# Reading a minibinder interface, side chain by side chain

The target is a gamma-glutamylcyclotransferase AIG2-like domain-containing protein from Candidatus Pelagibacterales, or possibly one domain of it: MDKLFVYGTLMPNNKNFFILKNILGNWQKAFTFGSVKKIRLEKDFEYDAIIPNSKVDKINGYLLTSFSLKYLWKKLDCYEGKHYQRVITDVYLKNNQKTKAYIYSLKISEL

The starting design is a 67-residue minibinder: NARDMTDAEKHRFAFSLALRGKEEAKRTGDVERIFELYVAELKRQRFSPDDIAFKVALFADVMAAPN

In silico complex, binder last:
């Protein structure tokens, strides 16, 4: 069953939040590690972006576990857009568990 | 077959199928199984992967809607 880590203000007012709003699955508070940068990709919006392969900052968010995700990855990749890539990262849960999950992170070419 | 369907016809087909699936999921409690049967039927009808992604979103909306 696929997992997606969702973080910060990346999703508010985003079409991807609307796609995920009613998705069938389990939502858990979680965190990961990375470097967070605020970037302005659109005139009126700033986005939080995780720089890959960094363990500098603790990033709070949510872990979505869903049997639907495997059918939605192409659509989600499209909505996250050209600046983001989907990668696997370690995600931590409140019960001291660690799991692998997808995350949308800033492409290295955008640094 | 989805090749012979308009977008409106595809929507009506998938919506009807999702509604029947919702009722069965209420009776059985096995939402994942009903979802996989829903996707399997769309594949049997030759819905494209892009159409299936839209109808996965439709299934979720149907499941979330009030009774």
């Amino acid at each position: 069953m696929d997992k997606l880590f969702v973080y910060g203000t990346l999703m508010p007012n985003n079409k991807n939040f609307f796609i995920l709003k009613n998705i069938l699955g389990n939502w858990q508070k979680a965190f990961t590690f990375g470097s967070v940068k605020k970037i302005r990709l659109e005139k009126d919006f700033e986005y939080d972006a995780i720089i890959p392969n960094s363990k500098v900052d603790k990033i709070n968010g949510y872990l979505l576990t869903s049997f639907s995700l495997k059918y939605l990855w192409k659509k989600l990749d499209c909505y996250e857009g050209k600046h983001y890539q989907r990668v696997i990262t370690d995600v931590y849960l409140k019960n001291n568990q660690k799991t692998k999950a997808y995350i949308y992170s800033l492409k290295i070419s955008e640094l | 077959n989805a090749r012979d369907m308009t977008d409106a016809e595809k929507h009506r087909f998938a919506f009807s199928l999702a509604l029947r699936g919702k009722e069965e999921a209420k009776r059985t409690g096995d939402v994942e199984r009903i979802f996989e049967l829903y996707v399997a039927e769309l594949k049997r009808q030759r819905f494209s992967p892009d159409d299936i992604a839209f109808k996965v979103a439709l299934f979720a909306d149907v499941m979330a809607a009030p009774n």

The site combines a target helix carrying Lys70, Tyr71, Leu72, Lys74 and Lys75 with the loop residues Asn22, Leu24, Phe67 and Ser68. The binder's second helix lies against Phe67 and Tyr71 of the target. Its third helix runs from the target's Lys74, past Tyr71 and Leu72, to Asn22 and Leu24.

Every complex described here is a computed model, and every outcome is a prediction drawn from such models rather than a measurement. Each design is made from the best one so far, the baseline, and compared with it.

## Along the target helix

In the starting binder, Glu36 forms a salt bridge with the target's Lys70 and a hydrogen bond with its Tyr71, while Phe54 only grazes the target's Lys75. Would the binder bind better or worse after Glu36→Lys/Phe54→Tyr? Neither: predicted binding is similar, and the baseline stays.

Lys36 finds no lasting partner, whereas Tyr54 settles against Lys75. A loss at one position may offset a gain at the other, but this design cannot separate the two.

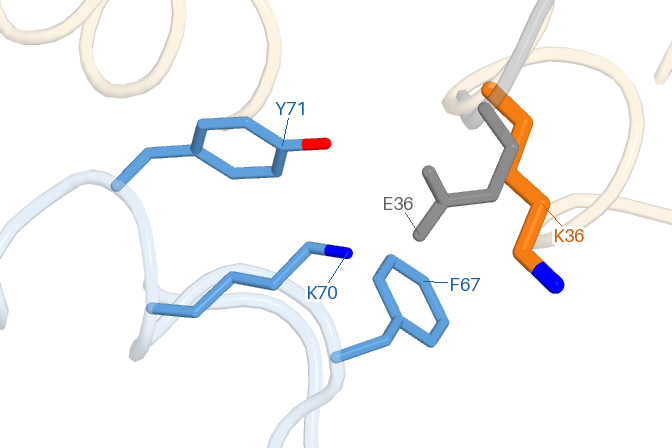
Glu36→Lys near the target's Phe67, Lys70 and Tyr71, with the old side chain in gray, the new one in orange and target residues in blue. Each close-up shows one of several predicted models, with close polar atoms joined by dashes; the text counts only contacts that most of the models share.

The binder's Ile52, on the third helix, rests against the target's Tyr71. Does Ile52→Phe strengthen the binder's hold? No, predicted binding gets much weaker.

The model cannot place this design on the target with confidence, so there are no new contacts to inspect. A rigid aromatic ring may simply not fit where the smaller isoleucine does.

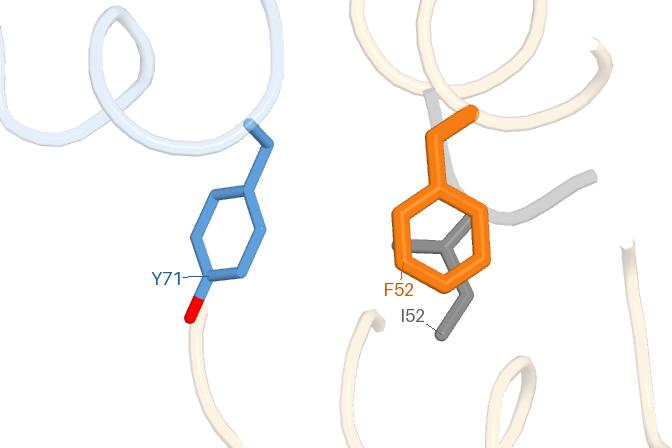
Ile52→Phe beside the target's Tyr71.

## The loop around the target's Leu24

Near the end of the binder's third helix, Ala64 has no consistent contact with the target. Suppose someone swaps in Ala64→Gln. Would that be an upgrade for binding? Yes, a predicted upgrade, and this design becomes the baseline.

Gln64 lies against the target's Leu24. The longer side chain probably spans a gap that alanine's methyl group cannot, extending the edge of the interface.

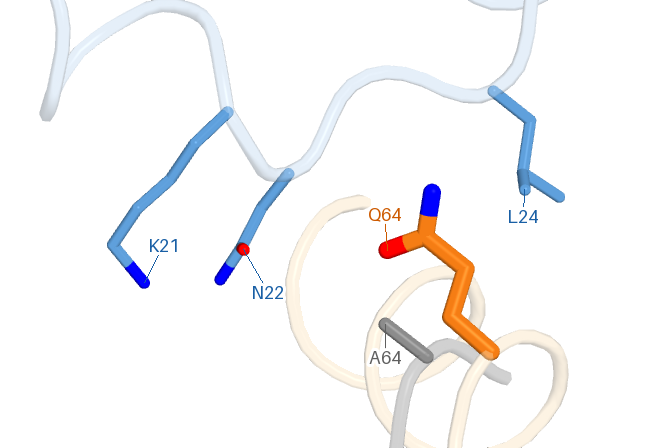
Ala64→Gln with the target's Lys21, Asn22 and Leu24.

One helical turn back, the binder's Ala60 nestles against Asn22 and Leu24 of the target. Would binding be better or worse after Ala60→Gly? Worse, according to the prediction.

Gly60 hardly reaches either residue. Elsewhere, the binder's Glu36 leans on the target's Tyr71, its Asp61 leans on Asn22, and its Gln64 gains a hydrogen bond to the Asn22 backbone, but its Asp50 loses a salt bridge to the target's Lys74. Removing the methyl group likely leaves a small void, and glycine also tends to make helices less stable.

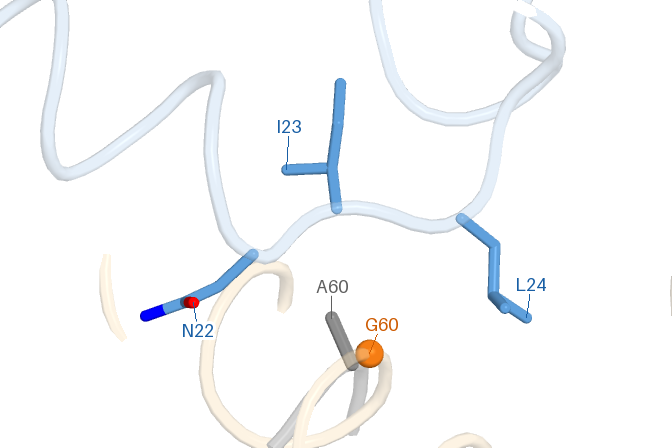
Ala60→Gly facing the target's Asn22, Ile23 and Leu24.

## The target's aromatic patch and Asn22

The binder's Phe35, on the second helix, contacts the target's Phe67, Ser68 and Tyr71. On the third, Asp61 hydrogen-bonds to the target's Asn22. Does Phe35→Asp/Asp61→Phe tighten the binder's grip? No, binding is predicted to be far weaker.

No reliable bound arrangement emerges. Putting a charge in place of a ring between aromatic neighbors is plausibly costly, though Phe61 also lacks a hydrogen-bonding side chain, and either change could contribute.

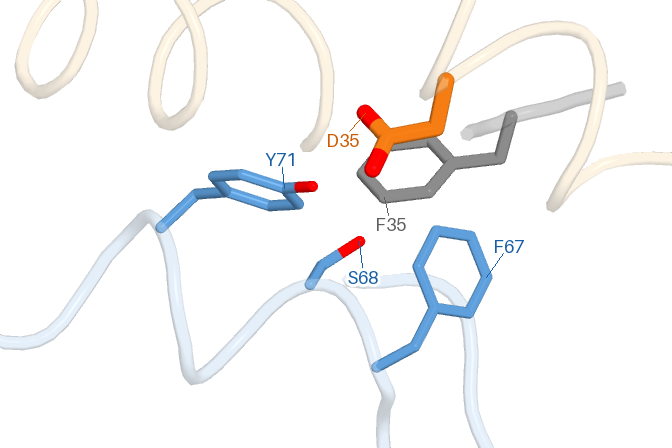
Phe35→Asp among the target's Phe67, Ser68 and Tyr71.

The binder's Val31, on the second helix, brushes the target's Leu24 and Phe67, and its Asp61 still has that hydrogen bond to Asn22. Would swapping in Val31→Glu/Asp61→Asn be an upgrade? No, it is a large predicted downgrade.

Again the model finds no convincing way to seat the binder. Asparagine is close to aspartate in shape, while glutamate brings a charge toward two nonpolar target residues. That makes Glu31 a chemical suspect, but neither mutation is tested alone.

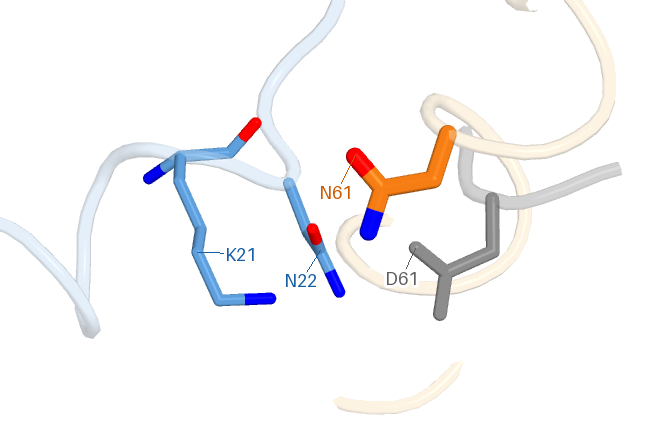
Asp61→Asn, laid onto the baseline's pose, with the target's Lys21 and Asn22.

## Around the target's Tyr71

The binder's Glu36 reaches both Lys70 and Tyr71 of the target with its carboxylate. Would the binder do better or worse with Glu36→Asp? Much worse, the prediction says.

Asp36 keeps the charge but is one carbon shorter, and it only skims both partners. Lost reach is a tempting explanation, yet the Lys36/Tyr54 design gives up these contacts with little net effect. Either Tyr54 compensates there, or aspartate carries another cost, such as its poorer fit in a helix.

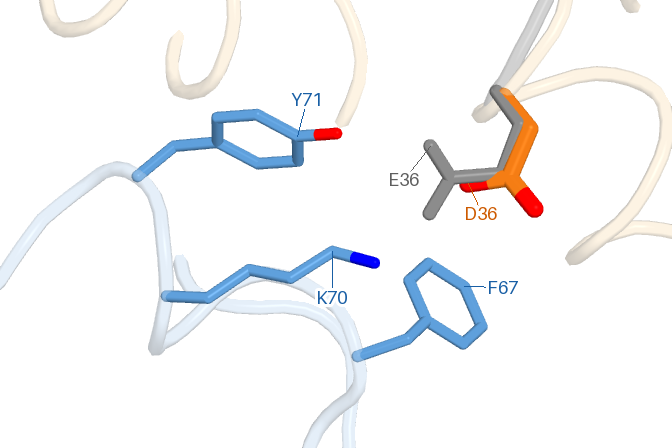
Glu36→Asp with the target's Phe67, Lys70 and Tyr71.

In the binder's third helix, Val56 sits against the target's Tyr71 and Leu72. Does Val56→Met strengthen the interaction? No, predicted binding falls sharply.

The binder's position becomes uncertain. Methionine is hydrophobic too, so the likely problem is shape: a long side chain in a space suited to a compact one could hold the surfaces apart.

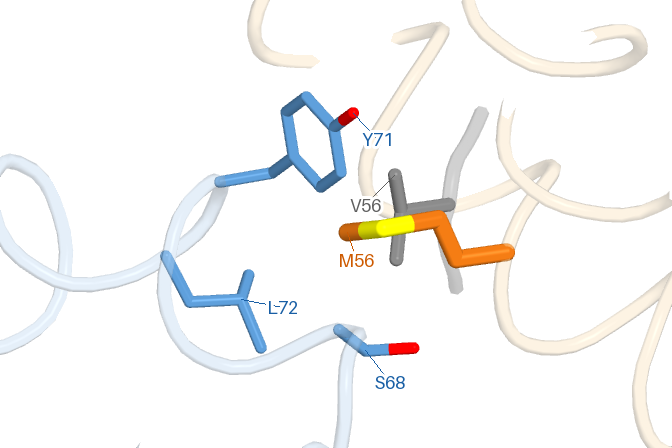
Val56→Met next to the target's Ser68, Tyr71 and Leu72.

The binder's Val39, on the second helix, presses on the target's Tyr71, which the binder's Ile52 touches only lightly in this baseline. Suppose someone makes Val39→Ile/Ile52→Leu. Is that an upgrade? No, the model rates it a downgrade.

Ile39 keeps the contact with Tyr71, while Leu52 has no stable contact at all. Even conservative changes seem able to disturb the fit around this ring, although the cost cannot be assigned to either one.

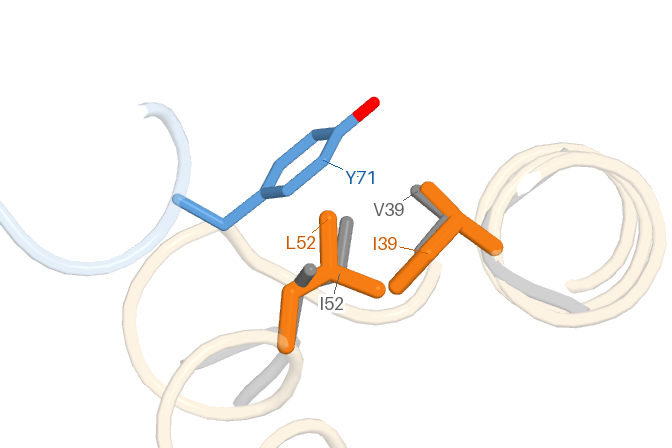
Val39→Ile/Ile52→Leu around the target's Tyr71.

## Across the target's two loops

The binder's Ala60 points its methyl group at the target's Asn22 and Leu24. Would binding be better or worse after Ala60→Val? Far worse, by prediction.

The model gives no dependable complex. Valine's branched side chain probably crowds the loop. Taken with the glycine result, this suggests a close approach, where a methyl group can be useful but there is little room for more.

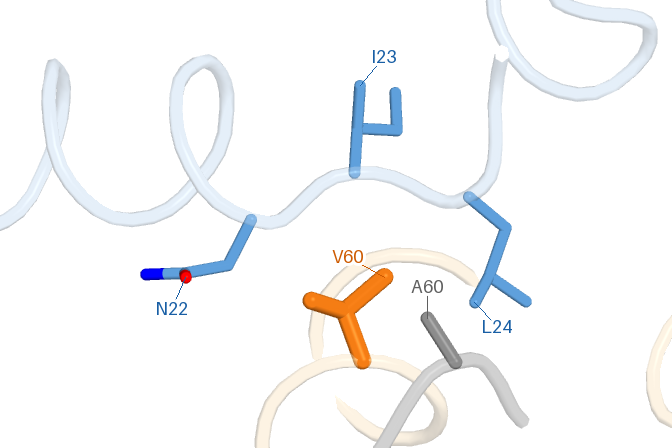
Ala60→Val facing the target's Asn22, Ile23 and Leu24.

The binder's Glu32 lies along the target's Phe67, and its Phe59 covers the target's Leu24. Does Glu32→Phe/Phe59→Trp give a firmer hold? No, the expected hold is much weaker.

With no trustworthy placement, contacts cannot explain the result. Both mutations add bulk, one on each helix, and either could overfill an already occupied space.

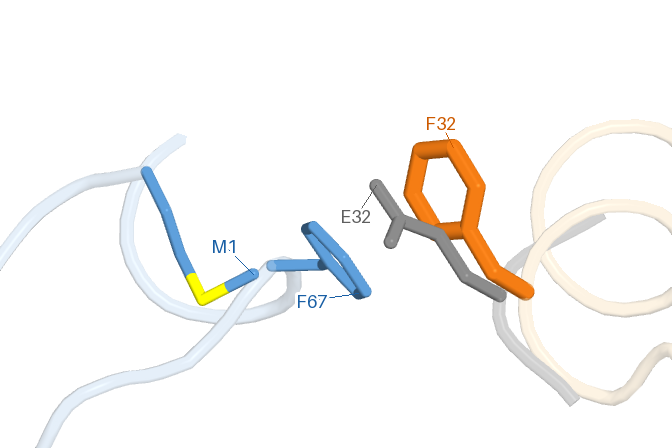
Glu32→Phe with the target's Met1 and Phe67.

Toward opposite ends of the binder's third helix, Asp50 forms a salt bridge with the target's Lys74 and Met63 rests on the target's Leu24. Suppose Asp50→Ser/Met63→Arg goes in. Would that be an upgrade? No, a steep downgrade is predicted.

This design also lacks a well-defined bound position. Serine cannot form the salt bridge, and arginine brings a charge to a hydrophobic contact, so both ends of the helix may suffer.

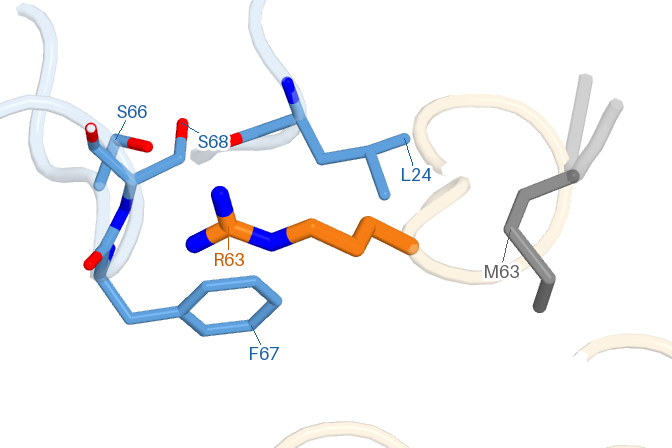
Met63→Arg, laid onto the baseline's pose, with the target's Leu24, Ser66, Phe67 and Ser68.

## Along the binder's third helix

The binder's Asp61 meets the target through its hydrogen bond to Asn22. Would the binder bind better or worse after Asp61→Gln? Better, in the prediction, so Gln61 joins Gln64 in the baseline.

Gln61 lies against Asn22 in place of the hydrogen bond, which is evidently dispensable. A longer, neutral side chain may suit this edge better, and glutamine is also more at home in a helix than aspartate.

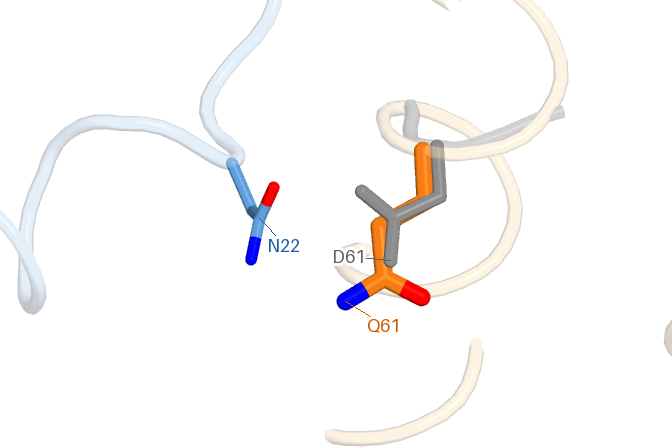
Asp61→Gln beside the target's Asn22.

The binder's Ala57 makes only glancing contact with the target's Asn22, while its Ala60 fits against the target's Asn22 and Leu24. Does Ala57→Leu/Ala60→Gly strengthen binding? Yes, it strengthens predicted binding, and both mutations are carried forward.

Leu57 spans the target's Asn22, Leu72 and Lys75, linking loop and helix, while Gly60 scarcely meets the loop. The binder's Phe54 now engages Lys75 and its Val56 reaches the target's Ser68, though its Gln61 no longer rests on Asn22. Since Gly60 alone is unfavorable in an earlier baseline, leucine is the likelier source of the gain. It is never tried alone, however, so glycine could be either making room for a closer fit or imposing a tolerable cost.

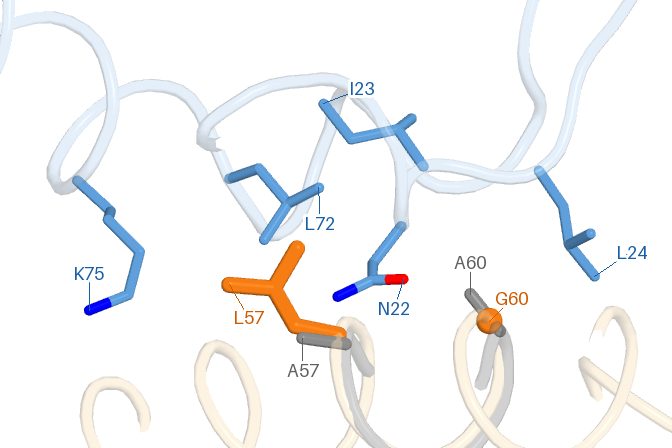
Ala57→Leu/Ala60→Gly with the target's Asn22, Ile23, Leu24, Leu72 and Lys75.

The binder's Ile52 just grazes the target's Tyr71, and its Ala53 lightly touches the target's Tyr71, Leu72 and Lys75. Suppose someone swaps in Ile52→Tyr/Ala53→Ile. Is that an upgrade? No, it is a large computed downgrade.

Ile53 gains contact with Lys75, but Tyr52 still only brushes Tyr71. Farther along, the binder's Val56 loses the target's Ser68, and its Phe59 loses the target's Leu24. Added bulk at one end may lever the helix away from its other partners.

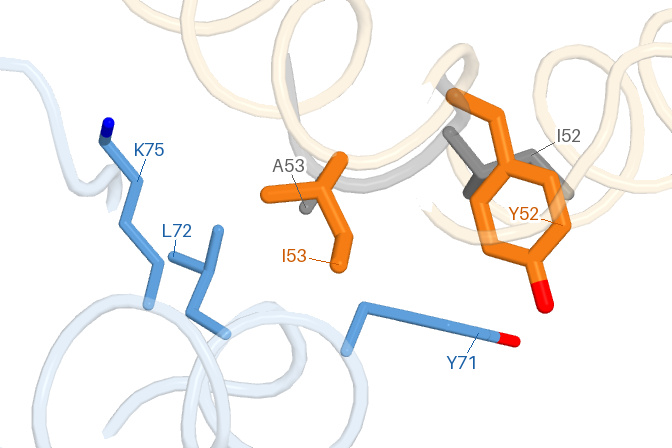
Ile52→Tyr/Ala53→Ile with the target's Tyr71, Leu72 and Lys75.

In the current baseline, the binder's Gln64 touches the target's Leu24 and hydrogen-bonds to the backbone of the target's Lys21. Would binding be better or worse after Gln64→Arg? Neither, it is expected to be similar, and Gln64 stays.

Arg64 brings its positive charge close to that of Lys21. The contacts alone do not explain why this costs so little, though water may screen the repulsion at the interface's edge.

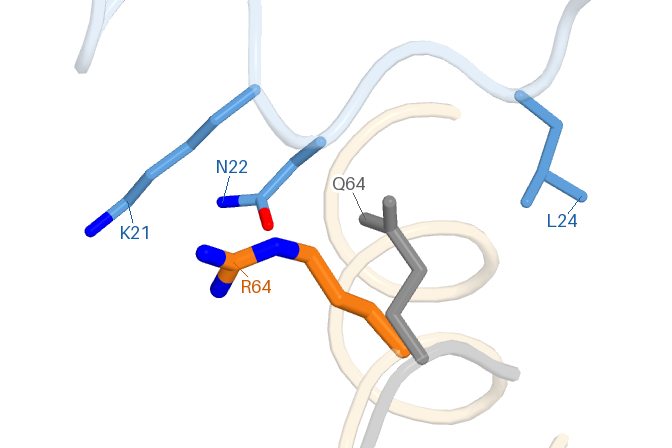
Gln64→Arg with the target's Lys21, Asn22 and Leu24.

## The whole interface

The best design overall carries Ala57→Leu/Ala60→Gly/Asp61→Gln/Ala64→Gln: NARDMTDAEKHRFAFSLALRGKEEAKRTGDVERIFELYVAELKRQRFSPDDIAFKVLLFGQVMQAPN

It is predicted to bind far better than the starting design, and its interface is modeled with confidence.

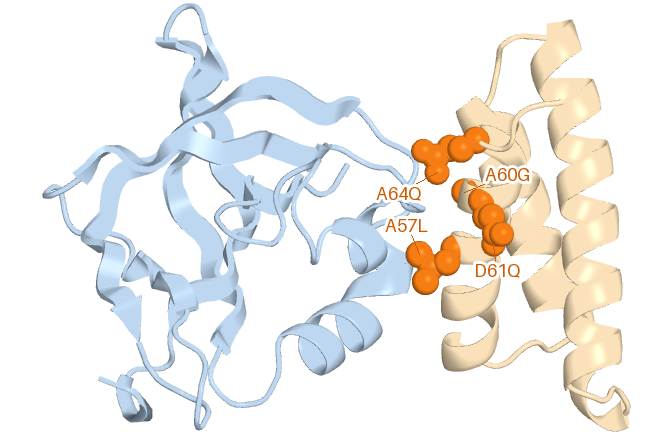
The final complex, with the target in pale blue, the binder in pale orange and side chains that differ from the start as orange spheres.

The predictions favor a closely fitted hydrophobic center. The binder's Phe35, Val39 and Val56 surround the target's Tyr71, its Phe59 and Met63 cover the target's Leu24, and its Leu57 bridges the target's Asn22, Leu72 and Lys75. On the flanks, the binder's Glu32 lies along the target's Phe67 and its Phe54 along Lys75.

At the rim, they favor polar side chains that can reach a partner: the binder's Glu36 for the target's Tyr71, Asp50 for the target's Lys74, and Gln64 for the target's Leu24 and Lys21 backbone. Arginine does about as well at binder position 64, and glutamine is preferred to aspartate at 61.

Binder position 60 is best kept tiny, with glycine favored only alongside Leu57. The predictions argue against aspartate at 36, methionine at 56, valine at 60 and aromatic rings at 52. Less certainly, because the evidence comes from paired mutations, they also discourage new charges at 31, 35 and 63 and extra bulk at 32 and 59.